# Side-chain changes in a nanobody designed against an antibiotic biosynthesis monooxygenase

The target was an antibiotic biosynthesis monooxygenase from a Clostridiales bacterium.

Target sequence: MLVLNVYYKVKPGKREEFYEAVAQSGVAEASRQEAGNIKYDYFRATDDPDLLLLIEHWKDQEAFDFHIQQPHFKELGSIKEEYVTDTNIMKLEG

Starting nanobody, numbered sequentially along the chain: QVQLQESGGGLVQAGGSLRLSCAASGSIRRPKNMGWYRQAPGKQREFVAISFGDVSFEAGSVKGRFTISRDNAKNTVYLQMNSLEPEDTAVYYCNVYKNKRDYWGQGTQVTVSA

Structure prediction before any mutation:
């Protein structure tokens, strides 16, 4: 199992606007429908109003490689460009 | 209206290295989503690496050997290929995704001899 904890640092005051854009894109729903997806969920940091966490679980590297080729993944990149100032990924294998 | 120019392909012995370049021009300026795909004879085009904003990903089959990087000032993405194997022989294509479309370069041949 491949686990990614993706920490998005968002422009000050823009976290909710960023999440709303992500929600309207449908990327979470499309990602969860991929055969290799185990988990795809967003979490707000309680102590940092500009930090949004995405937790992804994928069956294996092949499933993740398929995911990053999908239109919904690529559209997320366009949304990130507008709102996100820094991305930190903690990748774990289980 | 979008132009992608690959360079750096060629013939190399197994264990060797190559660096591919792809410059984007035309209506795309500072693309955030640039990547590399490859196609070997008789096979489907497959993912190699993507530069995705401020992070990057390499396919599992090339992880640890290939590294994608970019120079935003030149609108250029690079693929550093180390420890090349004959199985890496393919035409390598640059890719940009923008405005819900994929744009492709003409491809550059990489041939790895035993």
């Amino acid at each position: 199992m491949l686990v990614l904890n993706v920490y998005y640092k968002v422009k000050p005051g823009k976290r909710e606007e960023f999440y709303e854009a992500v929600a309207q894109s449908g990327v979470a729903e499309a990602s969860r429908q991929e055969a290799g997806n185990i988990k795809y969920d967003y979490f707000r940091a309680t102590d940092d109003p500009d930090l949004l966490l995405l937790i992804e679980h994928w069956k294996d590297q092949e499933a993740f490689d398929f995911h990053i080729q999908q239109p919904h993944f690529k559209e997320l990149g366009s949304i990130k460009e507008e709102y996100v100032t820094d991305t930190n990924i903690m990748k774990l294998e289980g | 209206q979008v132009q992608l120019q690959e360079s750096g392909g060629g013939l190399v012995q197994a264990g060797g290295s190559l660096r591919l370049s792809c410059a984007a021009s035309g209506s795309i300026r500072r693309p955030k989503n640039m990547g590399w795909y490859r196609q070997a004879p008789g096979k489907q085009r497959e993912f190699v690496a993507i530069s995705f904003g401020d992070v990057s990903f390499e396919a599992g089959s090339v992880k640890g050997r290939f590294t994608i990087s970019r120079d935003n000032a030149k609108n250029t993405v690079y693929l550093q290929m180390n420890s090349l194997e004959p199985e890496d022989t393919a035409v390598y294509y640059c890719n940009v995704y923008k405005n819900k479309r994929d744009y492709w370069g003409q491809g550059t041949q990489v041939t790895v001899s035993a």

Every structure and outcome described here was predicted by computation, and none was measured.

## A59Y

Replacing A59 in the binder's CDR2 with tyrosine scored far below the starting design. The alanine had only grazed target D65, and with tyrosine the complex could not be modelled reliably. The ring may have been too bulky for this spot, though there were no dependable contacts to confirm that.

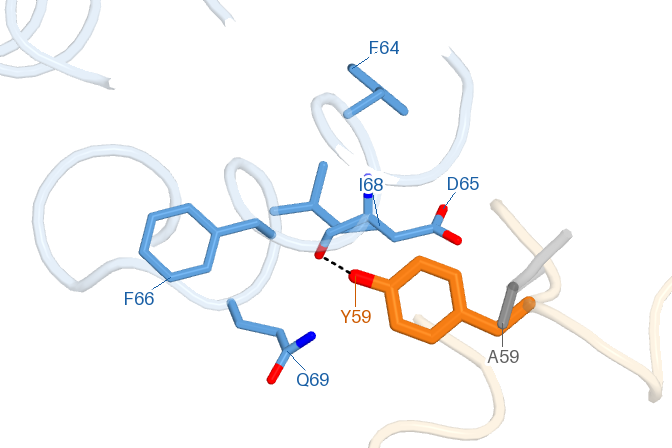
A59Y, with the old side chain in gray, the new one in orange, and target residues including D65, I68 and Q69 in blue. Only one of the repeated predictions is pictured each time, with dashes for its possible hydrogen bonds; only those that persist from model to model count as bonds in the text.

## A59H

Histidine at the same position was computed to be unfavorable. It lay more fully against target D65 than alanine had, and hydrogen bonds appeared from binder N33 to target S78 and from the backbone of binder G53 to target E81. These added contacts did not explain the decline. A59 stayed.

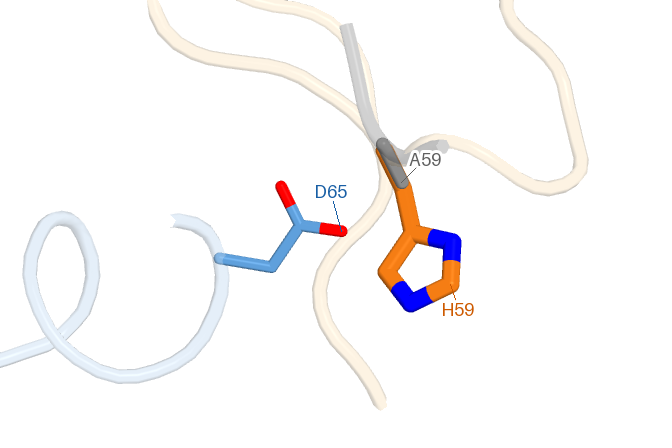
A59H beside target D65.

## Y97L

In the binder's CDR3, Y97L scored below the starting design. The tyrosine had rested against K74 and E75 on a target helix and formed a hydrogen bond with E75. Leucine still touched both residues, but its side chain had no polar group, so the missing bond was the likely cost.

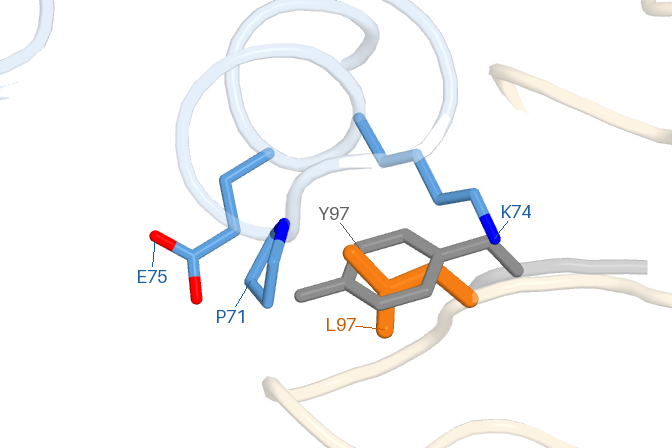
Y97L with target P71, K74 and E75.

## Y97S

The Y97S change was expected to hurt badly, and it left the binder's placement uncertain. Serine offered a hydroxyl, as tyrosine had, but held it close to the backbone. It probably could neither reach target E75 nor replace the ring's contact with target K74.

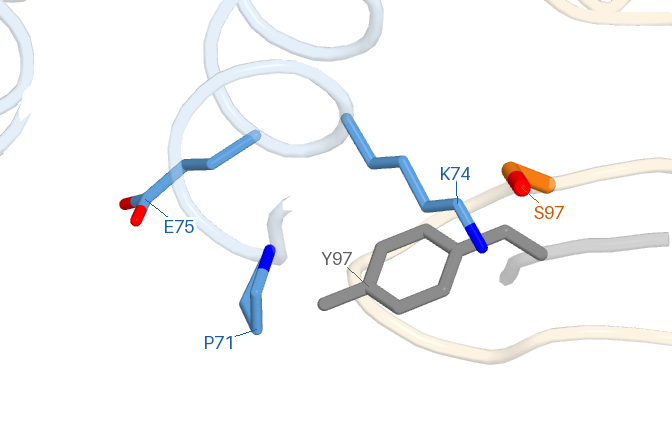
Y97S near P71, K74 and E75 of the target.

## V55A

Trimming CDR2 with V55A was computed to be unfavorable. Valine had sat against T87 and I89 on a target strand, whereas alanine reached only I89. The branched side chain seemed better suited to spanning these neighbors on one face of the strand.

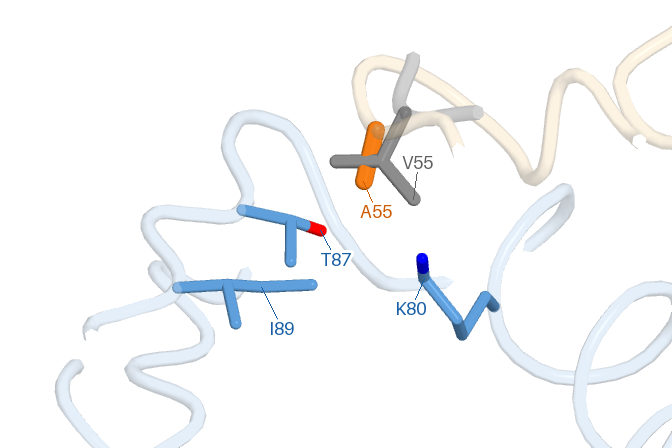
V55A alongside target K80, T87 and I89.

## N33E

The CDR1 variant N33E scored far below the starting design. Asparagine had made only glancing contact with target K74, G77 and S78, and the glutamate variant gave no trustworthy arrangement of the two chains. A nearby lysine might seem to invite an acid, but the extra length or the charge was apparently hard to accommodate.

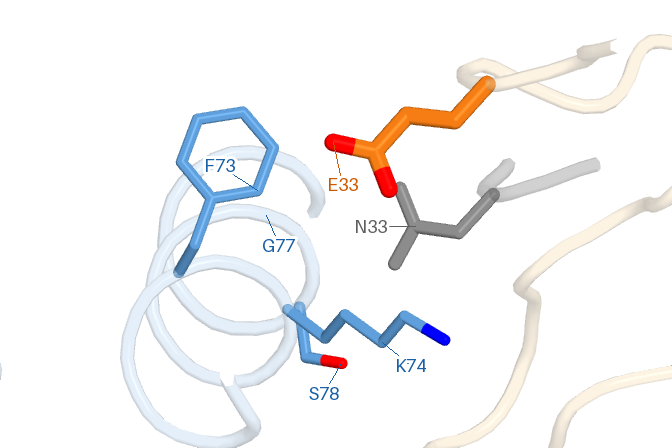
N33E with target F73, K74, G77 and S78.

## F57S

Changing binder F57 to serine was computed to be strongly unfavorable. This CDR2 phenylalanine had nestled among target F64, I68, F73 and I89, a hydrophobic patch formed by both helix and strand residues. With serine there was no reliable model, plausibly because a small polar group could not cover that surface.

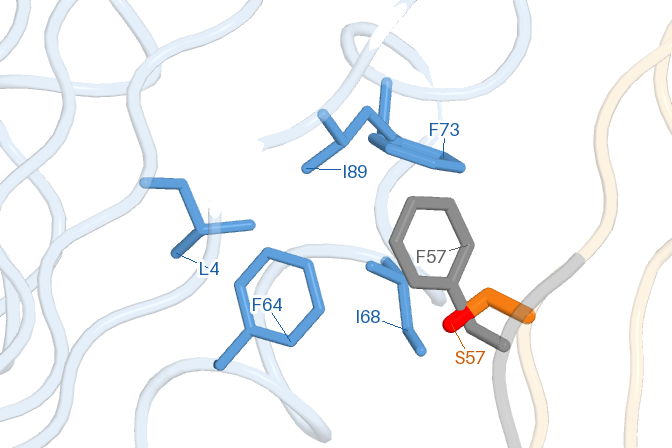
F57S amid target L4, F64, I68, F73 and I89.

## Y97H

Histidine in place of binder Y97 was expected to hurt severely. The docking became uncertain, so its contacts could not be read. Although aromatic and able to form hydrogen bonds, the shorter histidine may have been unable to lie along target K74 and bond to E75 as tyrosine had.

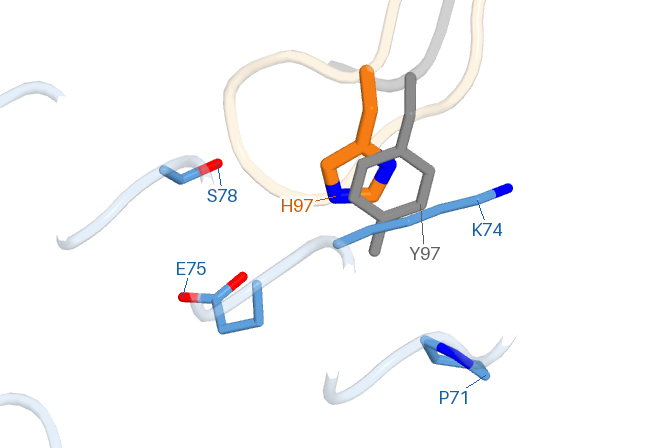
Y97H next to target P71, K74, E75 and S78.

## F57Q

The binder variant F57Q scored far below the starting design. Glutamine supplied more length than serine, yet it too yielded no dependable complex. Together the two changes suggested that target F64, I68, F73 and I89 needed a broad nonpolar partner, which an amide could not provide.

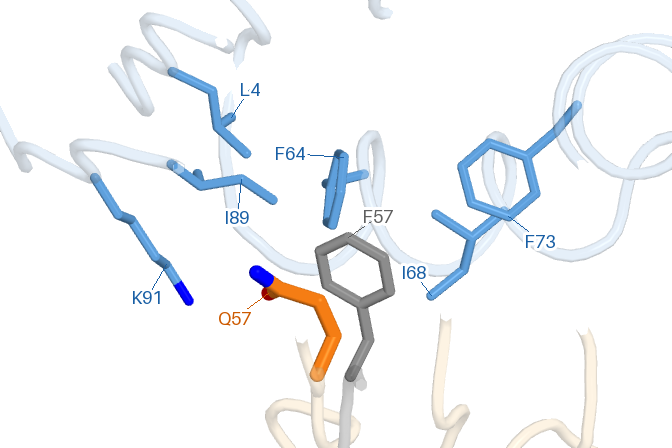
F57Q with surrounding target residues, including F64, I68, F73 and I89.

## Y97G

Removing the binder side chain altogether with Y97G was computed to be highly unfavorable. The nanobody could no longer be placed with any certainty. Glycine had nothing to offer target K74 and E75 in place of the ring and hydroxyl, and it may also have loosened CDR3.

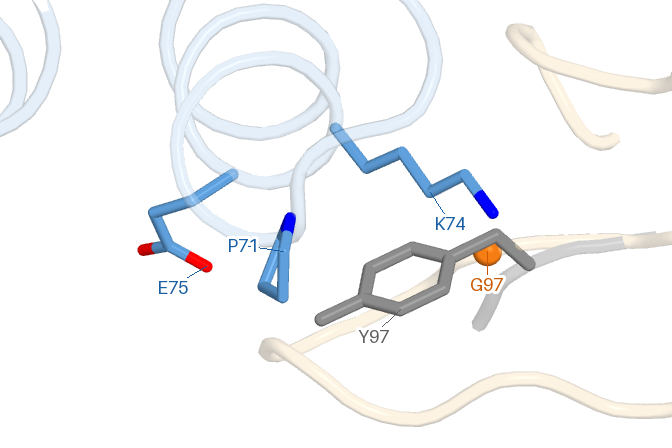
Y97G and target residues P71, K74 and E75.

## V55S

Serine at binder position 55 was expected to hurt. Where valine had fitted against target T87 and I89, serine merely brushed them and K80. As with alanine, the loss of nonpolar bulk against the strand was the likely cause. The starting sequence remained the working design.

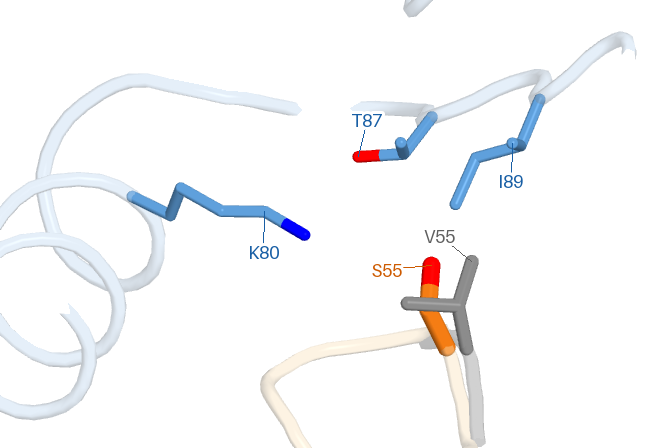
V55S near target K80, T87 and I89.

## K32S

In CDR1, K32S scored above the working design and was carried forward. The lysine had leaned on target E81 without forming a salt bridge. Serine instead settled against target S78 and made a hydrogen bond to it. A short polar side chain with a definite partner probably suited this helix better than a long, flexible one.

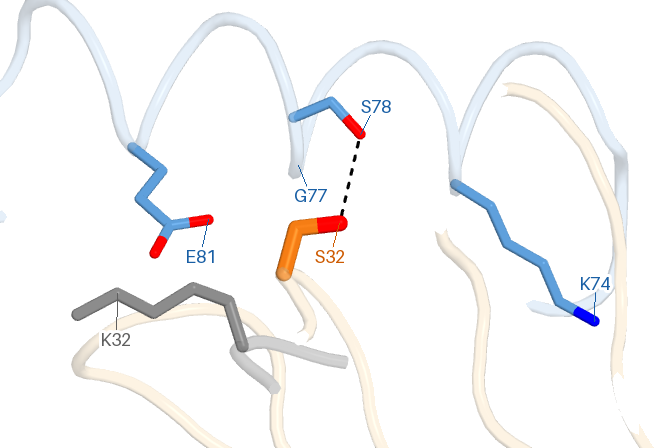
K32S with target K74, G77, S78 and E81.

## D54H

Added to the K32S working design, D54H was computed to be very unfavorable. The CDR2 aspartate had formed a salt bridge with target K80 and hydrogen bonds with the side chain and backbone of target T87, despite lying near the like charge of target D86.

Histidine shifted to target V84, T85 and D86, bonding to the T85 backbone, and binder F52 lost its backbone hydrogen bond to target K80. Relief from charge repulsion apparently could not repay the loss of the original polar network, and D54 was retained.

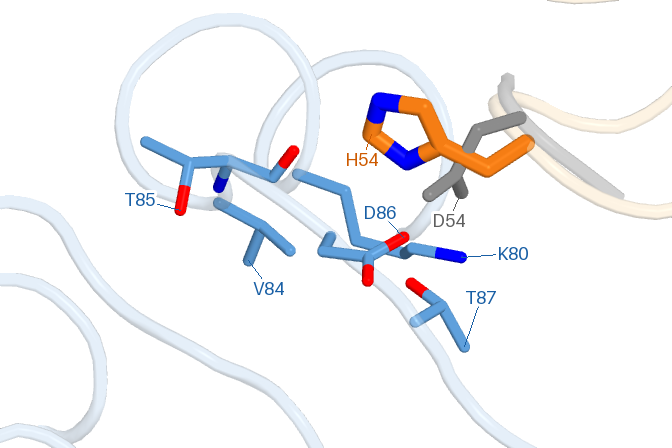
D54H beside target K80, V84, T85, D86 and T87.

## F52S

The CDR2 change F52S was expected to help, and it joined K32S in the working design. Phenylalanine had contacted target F73, L76, G77 and K80, while serine kept only F73. Around it, binder I50 gained contact with target I68 and F73, and binder N33 with target K74.

There were losses too: binder S32 gave up its hydrogen bond to target S78, binder D54 its salt bridge to target K80, and binder K100 its contact with target E75. Removing the ring may have let neighboring residues seat more closely, but the contacts alone did not show why the trade paid off.

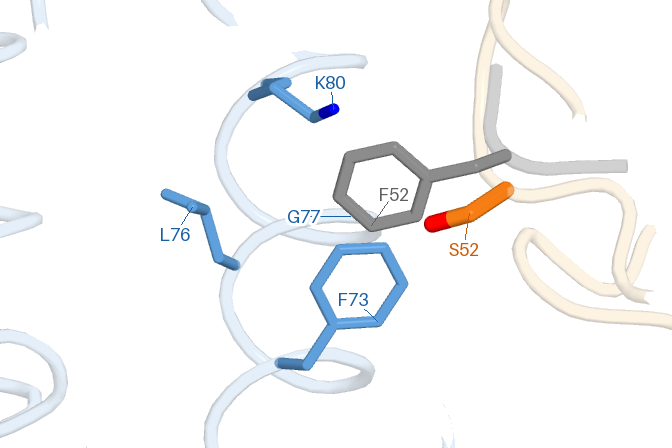
F52S with target F73, L76, G77 and K80.

## Y97M

With K32S and F52S in place, Y97M scored far below the working design. Binder Y97 by then touched target P71 as well as K74 and E75. Methionine kept the latter two contacts but lost P71 and the hydrogen bond to E75. A new hydrogen bond between binder N95 and target K74 evidently did not compensate.

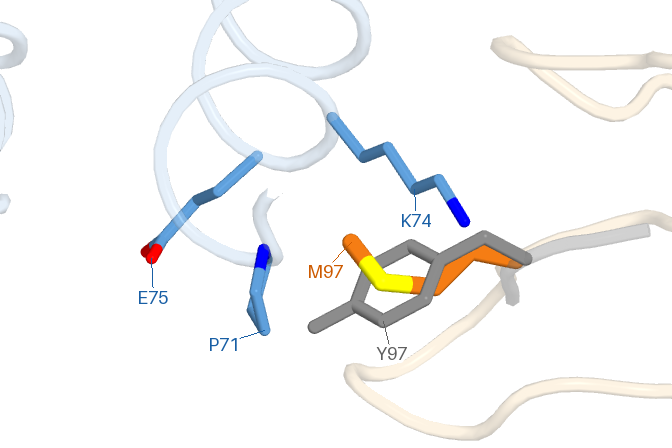
Y97M alongside target P71, K74 and E75.

## D102E

Lengthening a CDR3 acid with D102E was computed to be roughly neutral. Either side chain formed a salt bridge with target K74, whose flexibility may have absorbed the difference. Binder K100 regained contact with target E75, while binder Y97 lost touch with target P71. The working design kept D102.

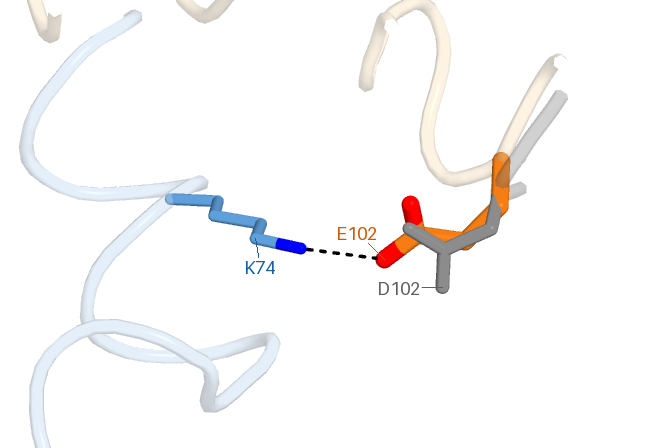
D102E beside target K74.

## G53A

Adding a methyl group to CDR2 through G53A was computed to be favorable. Glycine had scarcely reached target E81, but alanine fitted against G77, K80 and E81, and the salt bridge from binder D54 to target K80 returned. The methyl probably filled space over the target's helical glycine and may have steadied the loop. The working design now carried K32S, F52S and G53A.

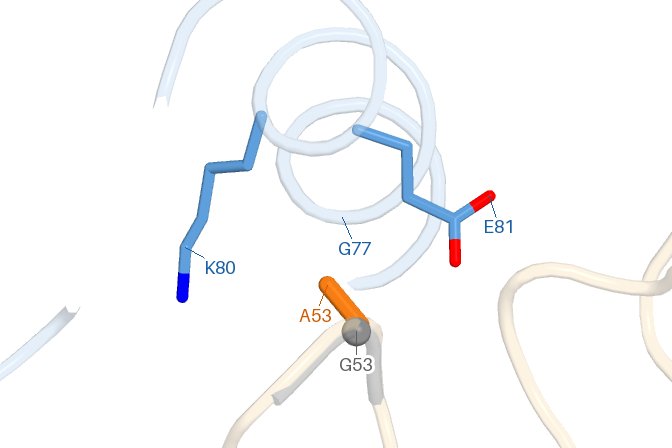
G53A with target G77, K80 and E81.

## Y97L with K32S, F52S and G53A

In this background, Y97L was expected to hurt greatly. Leucine retained only target K74, losing tyrosine's contacts with P71 and E75 along with the hydrogen bond. The penalty was larger than in the starting design, perhaps because leucine had still reached E75 there and tyrosine now had more contact to lose.

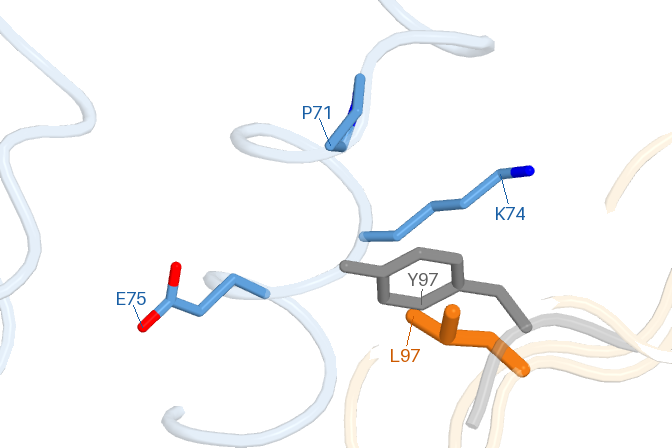
Y97L shown with P71, K74 and E75 of the target.

## N33Q

The N33Q variant scored far below the working design and was not kept. Binder N33 had lain against target K74 and bonded to its backbone; glutamine preserved the contact but not the hydrogen bond. Binder I50 also lost contact with target I68 and K74, and binder A53 with target G77, although binder S32 regained its bond to target S78. Since glutamate had also fared poorly, excess length looked a likelier common cause than charge.

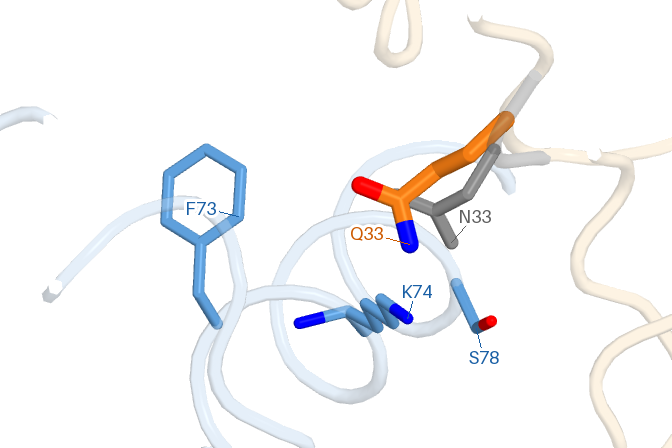
N33Q near target F73, K74 and S78.

## K32S, F52S and G53A together

The best design overall combined K32S, F52S and G53A. It scored far above the starting nanobody, and its interface was predicted with confidence.

Final sequence: QVQLQESGGGLVQAGGSLRLSCAASGSIRRPSNMGWYRQAPGKQREFVAISSADVSFEAGSVKGRFTISRDNAKNTVYLQMNSLEPEDTAVYYCNVYKNKRDYWGQGTQVTVSA

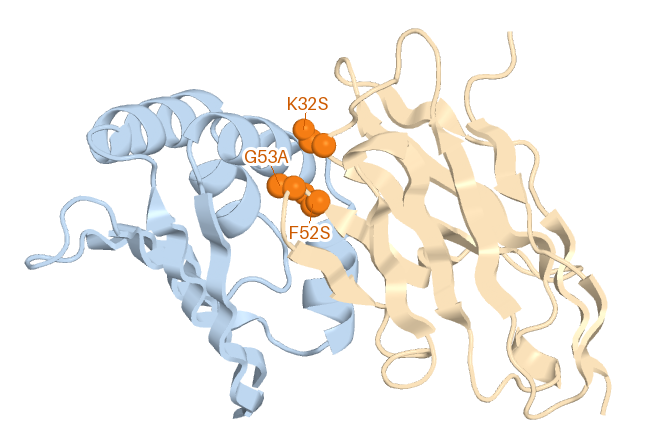
The whole final complex, with the target in pale blue, the binder in pale orange and the side chains that differ from the start as orange spheres.

On the target's hydrophobic patch of F64, I68, F73 and I89, the predictions favored a large nonpolar side chain, supplied by binder F57. Beside it, the branched binder V55 covered target T87 and I89 better than smaller residues did. Binder F47 and I50 extended this nonpolar surface, though neither was varied.

The favored polar contacts appeared to depend on reach. Binder position 97 preferred tyrosine to every replacement tried, with its side chain along target P71 and K74 and a hydrogen bond to E75. Binder position 54 favored aspartate over histidine for target T87 and K80, and position 33 favored the short amide of asparagine at the target K74 backbone. Binder position 102 was more tolerant, pairing with target K74 through either acid.

Facing the target helix from G77 to E81, the predictions favored small binder residues: serine at 32 and 52, and alanine at 53, each assessed on top of the preceding gains. They argued against enlarging binder A59, lengthening N33, shrinking V55, making F57 polar, or giving up the hydrogen bonds of D54 and Y97.